Engineer: The target is a blue (type 1) copper domain-containing protein from a Chloroflexota bacterium: MARWKSRTAIAASALFTTAILTACSAPFIGGGTCSPKGGSTGPANQVLRVVSDSQTVGAYKPKTITITSGQSIEWAWEDTGNPHSVTAENGSFDSCLQKAGYTFVVSFATPGTYAYKCSIHPDMKGTVNVT

The starting design is a 94-residue minibinder: DELIKKIKYLIFKGAEKDYKKFKKSKDEKYILVSFVISFLMQNGYDKIANDYAKELQESKEKDLKSILKSIVQFLKKNNVDLDKIKEKLKDYAN

Backbone model:
Amino acid sequence: MARWKSRTAIAASALFTTAILTACSAPFIGGGTCSPKGGSTGPANQVLRVVSDSQTVGAYKPKTITITSGQSIEWAWEDTGNPHSVTAENGSFDSCLQKAGYTFVVSFATPGTYAYKCSIHPDMKGTVNVT
Amino acid sequence: DELIKKIKYLIFKGAEKDYKKFKKSKDEKYILVSFVISFLMQNGYDKIANDYAKELQESKEKDLKSILKSIVQFLKKNNVDLDKIKEKLKDYAN
């Protein structure tokens, strides 16, 4: 029995370590296990505030907004008491849970209605209408 | 089990008004899970909080008790002060 076949584990470990480090490090580097997705860069056309609310724990202000296709929205986290997320119901964007001071920008190219919510506060909901 | 019971008691006593409003829309177990996830995030366990938030998002109602037990075991394993949780839950609910 070859006692040194564990050396092939080093080579496989190197490949898998790179993949594991990339996958695990990405959540680790991002400060959490979730990586924001569907975000974009550049200046936003509209700014929405992520704030506290006595009834829903958190809220998006405004709760519903209408924009033109090609425009972008920035969510700005202002609630110092609770973390919140901006998570699309259809899975197309997700900020992950974030604390006050975070910002997240999404561009909306395709007309439609985009419902989103906080991942841990079920009554914290918002809607983007894209025309 | 006893920790879960303590957390429920503190939520009910410390923030009954806000809890009643929140409870109208969701299962009691969901409310407890979301409070503990928020606590994790506020106390520097951001990675784990996001893991549980994703599990909560993908969960069926039957899984909520299991998720909460897992979080409580994590807190115990990492020597998180349960009295600190009680204080935080009181502040959160007020």
């Amino acid at each position: 029995m070859a006692r040194w076949k564990s050396r092939t584990a080093i080579a496989a470990s190197a490949l898998f370590t790179t993949a594991i480090l990339t996958a695990c490090s990405a959540p680790f580097i991002g400060g959490g296990t979730c990586s924001p997705k569907g975000g974009s860069t550049g200046p936003a056309n509209q700014v929405l505030r992520v704030v506290s609310d006595s009834q829903t724990v958190g809220a998006y202000k405004p709760k519903t907004i209408t924009i033109t296709s090609g425009q972008s929205i920035e969510w700005a986290w202002e609630d110092t008491g609770n973390p919140h997320s901006v998570t699309a119901e259809n899975g197309s964007f997700d900020s992950c849970l974030q604390k006050a001071g975070y910002t997240f920008v999404v561009s909306f190219a395709t007309p439609g209605t985009y419902a989103y919510k906080c991942s841990i506060h079920p009554d914290m909901k918002g809607t983007v209408n894209v025309t | 089990d006893e920790l879960i019971k303590k957390i429920k008691y503190l939520i009910f006593k410390g923030a009954e008004k806000d809890y009643k409003k929140f409870k109208k829309s969701k299962d009691e177990k969901y409310i407890l899970v979301s409070f503990v996830i928020s606590f994790l995030m506020q106390n520097g366990y951001d990675k784990i909080a996001n893991d549980y938030a994703k599990e909560l998002q993908e969960s069926k109602e039957k899984d909520l008790k299991s998720i909460l037990k897992s979080i409580v075991q994590f807190l115990k394993k990492n020597n998180v002060d349960l009295d600190k949780i009680k204080e935080k839950l009181k502040d959160y609910a007020n």

Where do they meet?

Analyst: Mostly on target loops. Binder helix 2 lies against target Pro83 and Ile120, while helix 3 meets target Thr33, Leu97 and Lys99. All structures and outcomes here are computed, with no experimental confirmation.

Engineer: What do the binder replacements tyrosine 19 to arginine, serine 34 to threonine, aspartate 51 to lysine and glutamate 55 to leucine do to affinity?

Analyst: They raise predicted affinity, making this the working design. Positions 34 and 51 keep their target partners, Ile120 and Thr33, while 19 and 55 make no lasting contact. The binder shifts, and the contacts leave the gain unexplained.

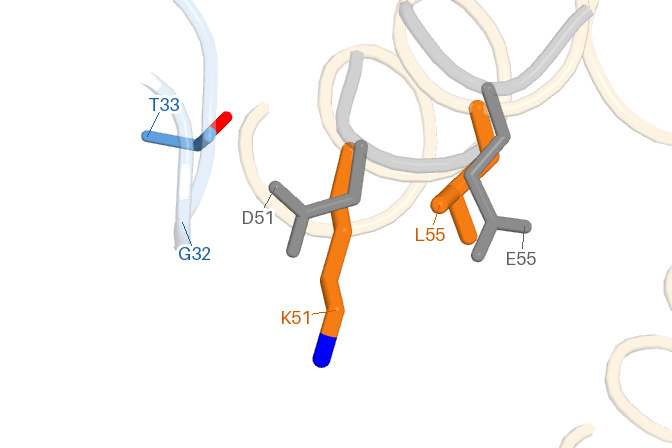
Aspartate 51 to lysine and glutamate 55 to leucine, old side chains gray and new orange, with target Gly32 and Thr33 in blue. These views use one predicted model apiece and draw its polar contacts as dashes; the discussion ignores those that don't recur across predictions.

Engineer: Classify isoleucine 37 to methionine, aspartate 46 to methionine, asparagine 50 to glutamine and leucine 56 to glycine.

Analyst: Strongly affinity-reducing in the prediction, with no reliable placement. Methionine cannot keep binder Asp46's salt bridge to target Lys99, and glutamine may be too long for binder Asn50's hydrogen bond to the target's Leu97 backbone.

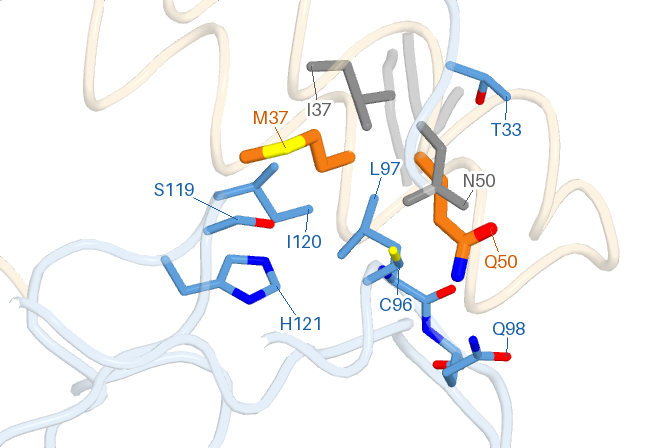
Asparagine 50 to glutamine and isoleucine 37 to methionine, overlaid on the earlier pose, with target Leu97 and Ile120.

Engineer: How do lysine 54 to glutamate and lysine 88 to leucine look for binding?

Analyst: Unremarkable: predicted binding is about level, so neither is kept. Binder Lys88's hydrogen bond to the target's Gly81 backbone goes, perhaps offset by new contacts with target Ser54 and Asp123.

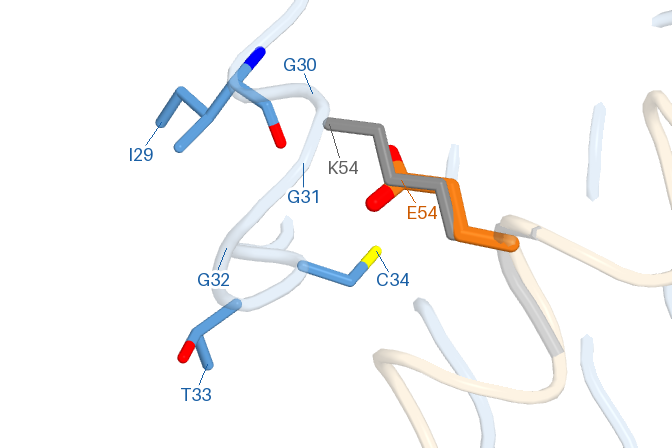
Lysine 54 to glutamate, near target Gly32, Thr33 and Cys34.

Engineer: Does the variant with glutamine 57 to proline and lysine 88 to tyrosine retain less affinity than the working design?

Analyst: No, about the same as modelled, and it is set aside. Pro57 only grazes target Ser119, where glutamine packed, and Tyr88 loses the bond to target Gly81. New contacts, including binder Tyr92 against target Asn82, may compensate.

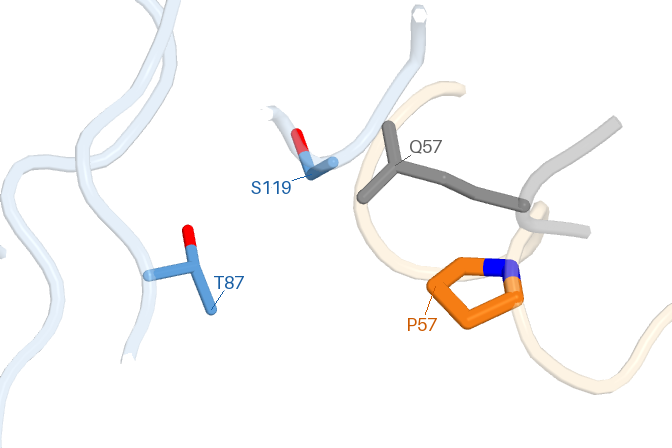
Glutamine 57 to proline, near target Thr87 and Ser119.

Engineer: Can you tell me whether tyrosine 30 to glutamate, isoleucine 37 to alanine and lysine 51 to leucine damage the interface?

Analyst: No, predicted binding benefits greatly, and this becomes the working design. Glu30 touches target His121 as well as Pro122, Ala37 largely withdraws from target Ile120, and Leu51 adds a backbone hydrogen bond to target Thr33. The smaller alanine may let helix 2 reseat, but no replacement can be credited alone.

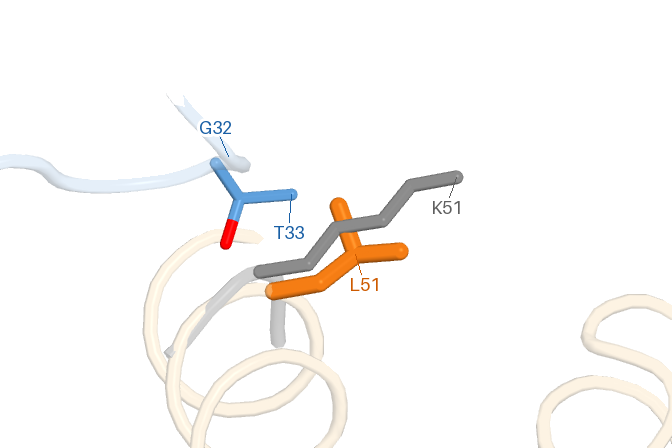
Lysine 51 to leucine, near target Gly32 and Thr33.

Engineer: Is the binder improved by lysine 6 to glutamate, phenylalanine 22 to tyrosine and phenylalanine 74 to tyrosine?

Analyst: It appears not; predicted binding holds, and the working design stays. Tyr22 keeps the ring's packing against target Ser54 and Val57 and adds a hydrogen bond to target Asn82. Positions 6 and 74 remain outside the interface.

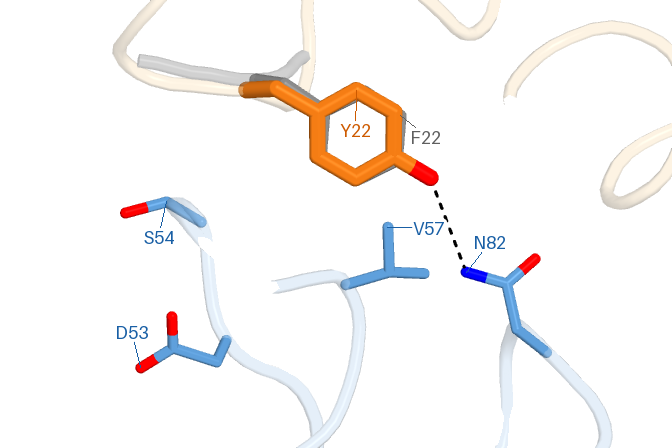
Phenylalanine 22 to tyrosine, near target Ser54, Val57 and Asn82.

Engineer: What does phenylalanine 22 to tyrosine do alongside glutamine 57 to valine?

Analyst: Nothing meaningful to computed affinity, so neither is adopted. Tyr22 again bonds to target Asn82, while position 57 trades a hydrogen bond to the target's Ser119 backbone for packing against target Ile120.

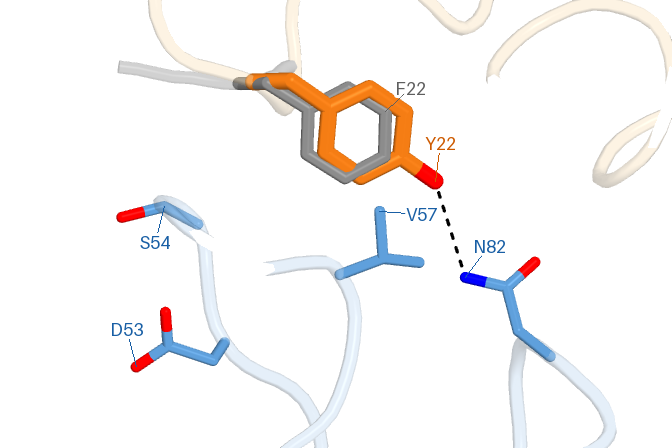
Phenylalanine 22 to tyrosine, with target Val57 and Asn82.

Engineer: Classify phenylalanine 22 to asparagine, threonine 34 to tyrosine, lysine 47 to methionine and asparagine 50 to phenylalanine.

Analyst: Sharply affinity-reducing as predicted, with no dependable pose. Binder Thr34 and Asn50 hydrogen-bond to target His121 and Leu97 in the working design, and bulky rings may fit neither spot.

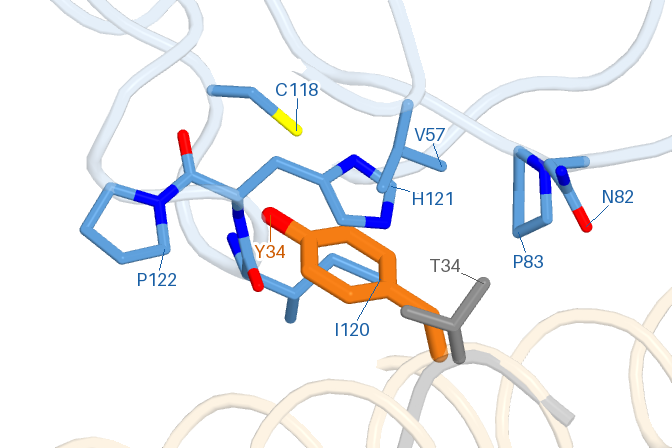
Threonine 34 to tyrosine, overlaid on the earlier pose, near target Asn82 and His121.

Engineer: How do lysine 26 to arginine, asparagine 50 to aspartate, leucine 51 to valine and alanine 53 to aspartate look?

Analyst: Very poor; modelled binding deteriorates steeply and the placement is uncertain. Aspartate lacks asparagine's hydrogen-bond donor, and both new carboxylates would sit near the target's nonpolar Leu97, plausibly at a cost.

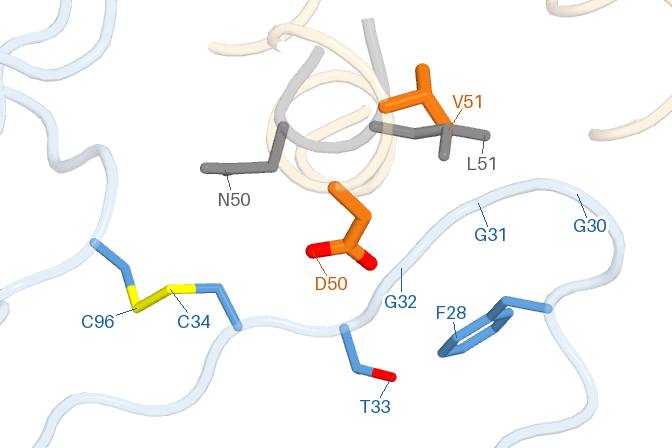
Asparagine 50 to aspartate and leucine 51 to valine, with target Thr33, Cys34 and Cys96.

Engineer: Does the variant with serine 38 to aspartate and asparagine 50 to tyrosine retain less affinity?

Analyst: Yes, far less by prediction, with no trustworthy pose. Binder Ser38 hydrogen-bonds to target Gly81 and Asn82 in the working design. Added charge there, or bulk in place of Asn50's amide, could be responsible.

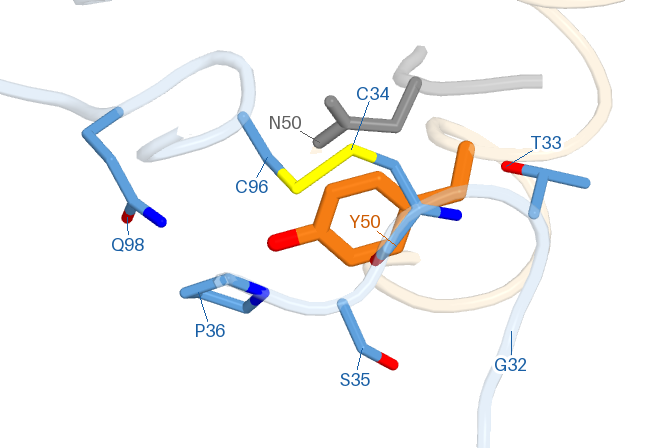
Asparagine 50 to tyrosine, overlaid on the earlier pose, near target Cys34 and Cys96.

Engineer: Do lysine 26 to alanine, glutamate 30 to arginine and aspartate 46 to glutamate damage the interface?

Analyst: Yes, binding is expected to suffer badly. Ala26 gives up a hydrogen bond to target Gln55 and a salt bridge to target Asp123, and Arg30 loses target His121. Glu46 still pairs with target Lys99, but the binder shifts and its Met41 loses a backbone bond to that lysine.

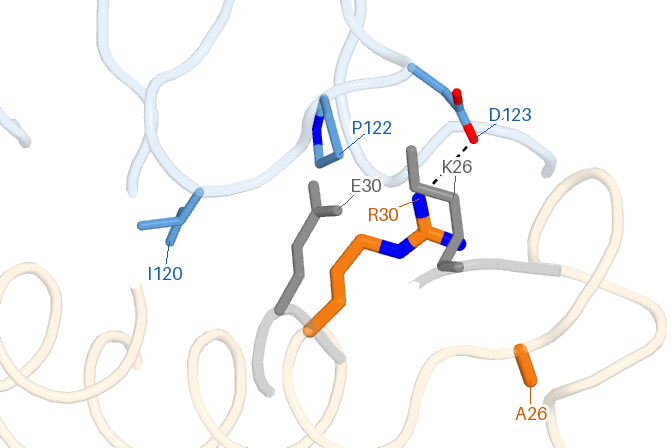
Glutamate 30 to arginine and lysine 26 to alanine, with target Pro122 and Asp123.

Engineer: Is the binder improved by lysine 26 to tyrosine, threonine 34 to serine, aspartate 46 to tyrosine and alanine 49 to valine?

Analyst: It appears not; predicted binding worsens greatly, and no clear pose emerges. Tyr46 cannot form the salt bridge to target Lys99, and Ser34 lacks the methyl that may help threonine pack against target Asn82 and His121.

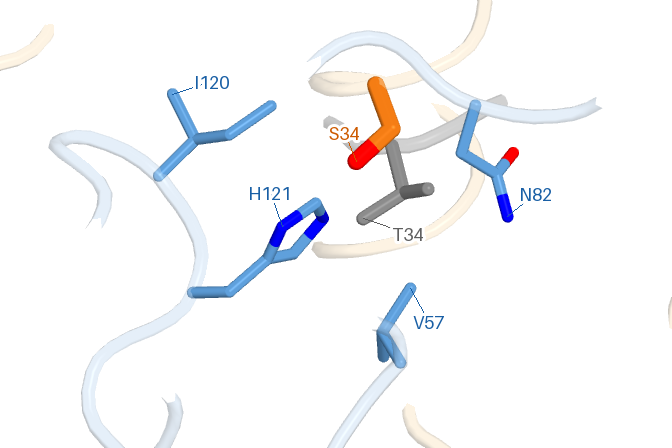
Threonine 34 to serine, overlaid on the earlier pose, near target Asn82 and His121.

Engineer: What do lysine 26 to isoleucine and leucine 51 to lysine do to affinity?

Analyst: They raise it in the prediction, and both enter the working design. Ile26 exchanges lysine's polar links for packing against target Gln55 and Val57, so the salt bridge to target Asp123 seems dispensable. Lys51 loses the backbone bond but lies against target Gly32 and Thr33, and binder Lys23 gains packing against target Gln55.

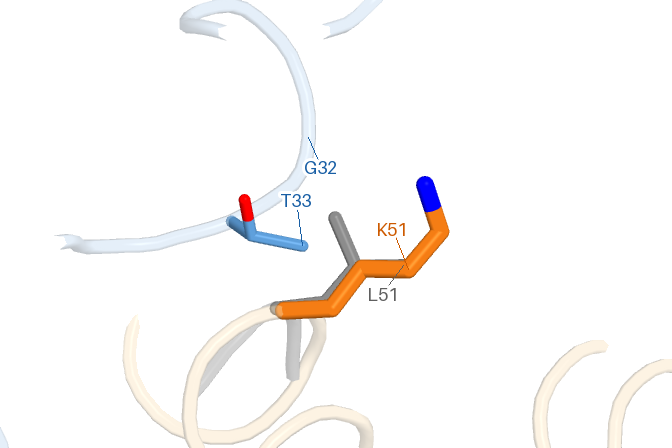
Leucine 51 to lysine, near target Gly32 and Thr33.

Engineer: Classify lysine 23 to glycine with glutamine 42 to serine.

Analyst: Strongly affinity-reducing, as computed. Gly23 loses a backbone-to-backbone bond with target Ser54 and the packing against target Gln55, perhaps because glycine loosens the loop. Ser42 seems too short to keep glutamine's bond to the target's Gly81 backbone.

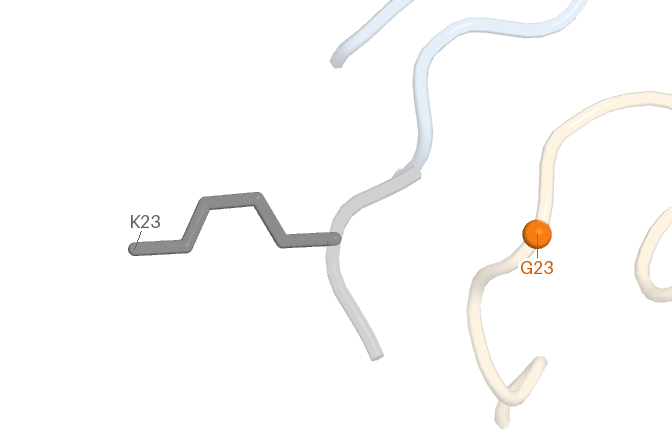
Lysine 23 to glycine, with no target residue near enough to draw.

Engineer: How do phenylalanine 22 to tyrosine, isoleucine 48 to leucine and glutamine 57 to valine look?

Analyst: Unremarkable, with predicted binding about unchanged, so none is kept. Tyr22 once more bonds to target Asn82, Val57 keeps target Ile120 but loses Pro122, and position 48 stays off the interface.

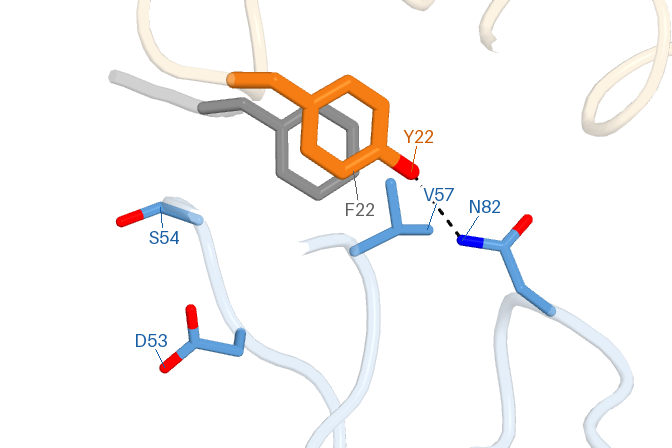
Phenylalanine 22 to tyrosine, beside target Ser54, Val57 and Asn82.

Engineer: Does the variant with phenylalanine 22 to histidine, glutamate 30 to histidine, aspartate 46 to asparagine and lysine 47 to alanine retain less affinity?

Analyst: Yes, much less as modelled. His30 keeps target Pro122 but loses Val57 and His121, and neutral Asn46 forfeits the salt bridge to target Lys99. These are the likelier causes, since contacts at 22 and 47 hardly change.

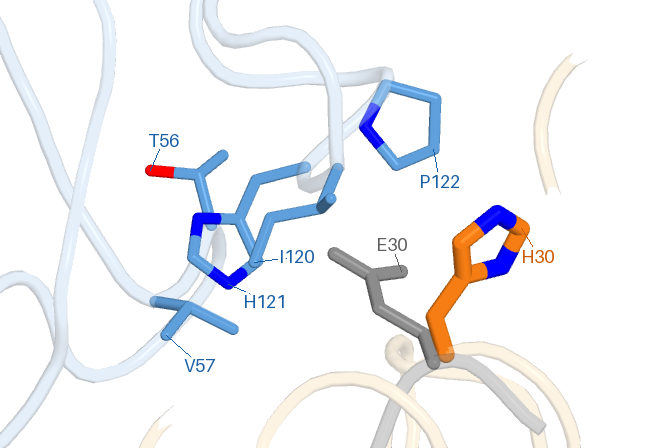
Glutamate 30 to histidine, near target Val57, His121 and Pro122.

Engineer: Can you tell me whether lysine 23 to asparagine and isoleucine 26 to lysine damage the interface?

Analyst: Yes, predicted binding suffers greatly. Asn23 lets go of target Ser54 and Gln55, Lys26 only brushes target Val57, and binder Gln42 loses its bond to target Gly81.

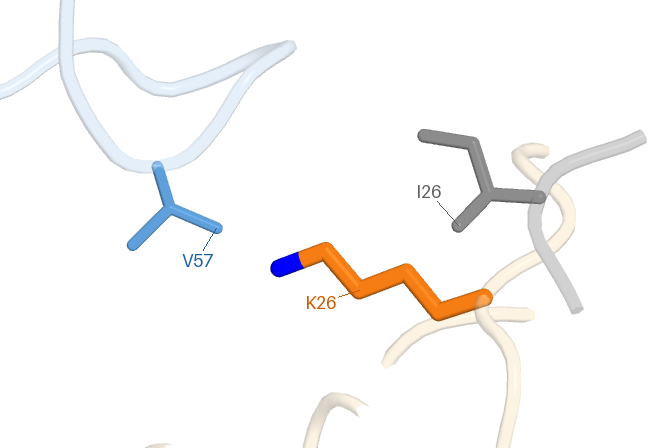
Isoleucine 26 to lysine, near target Val57.

Engineer: Which design comes out best overall?

Analyst: The working design, carrying Arg19, Ile26, Glu30, Thr34, Ala37, Lys51 and Leu55. It is predicted to bind far better than the start, with a confidently modelled interface: DELIKKIKYLIFKGAEKDRKKFKKSIDEKEILVTFVASFLMQNGYDKIANKYAKLLQESKEKDLKSILKSIVQFLKKNNVDLDKIKEKLKDYAN

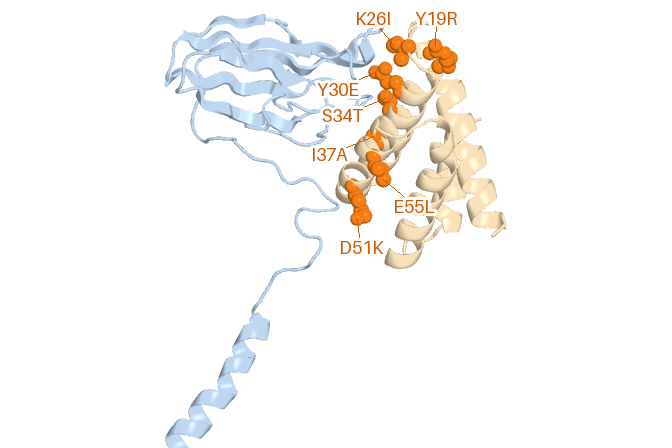
The final complex, target pale blue and binder pale orange, with side chains that differ from the start as orange spheres.

Engineer: What does this target want from a binder?

Analyst: The predictions favor a binder loop with Lys23 against target Ser54 and Gln55, and with phenylalanine or tyrosine at 22 and nonpolar Ile26 against target Val57. On helix 2, they favor Glu30 and compact, polar Thr34 at target His121, hydrogen-bond donors at 38 and 42 for the target's Gly81 backbone, and flexible, nonpolar Met41 across target Pro83 and Leu97. On helix 3, they favor acidic Asp46 opposite target Lys99 and the short amide of Asn50 at the target's Leu97 backbone.

They argue against replacing binder Lys23, Glu30 or Asn50, or removing the charge at 46, though each such replacement comes with others, so its separate cost is inferred. An extra hydrogen bond, as from Tyr22, need not improve predicted binding.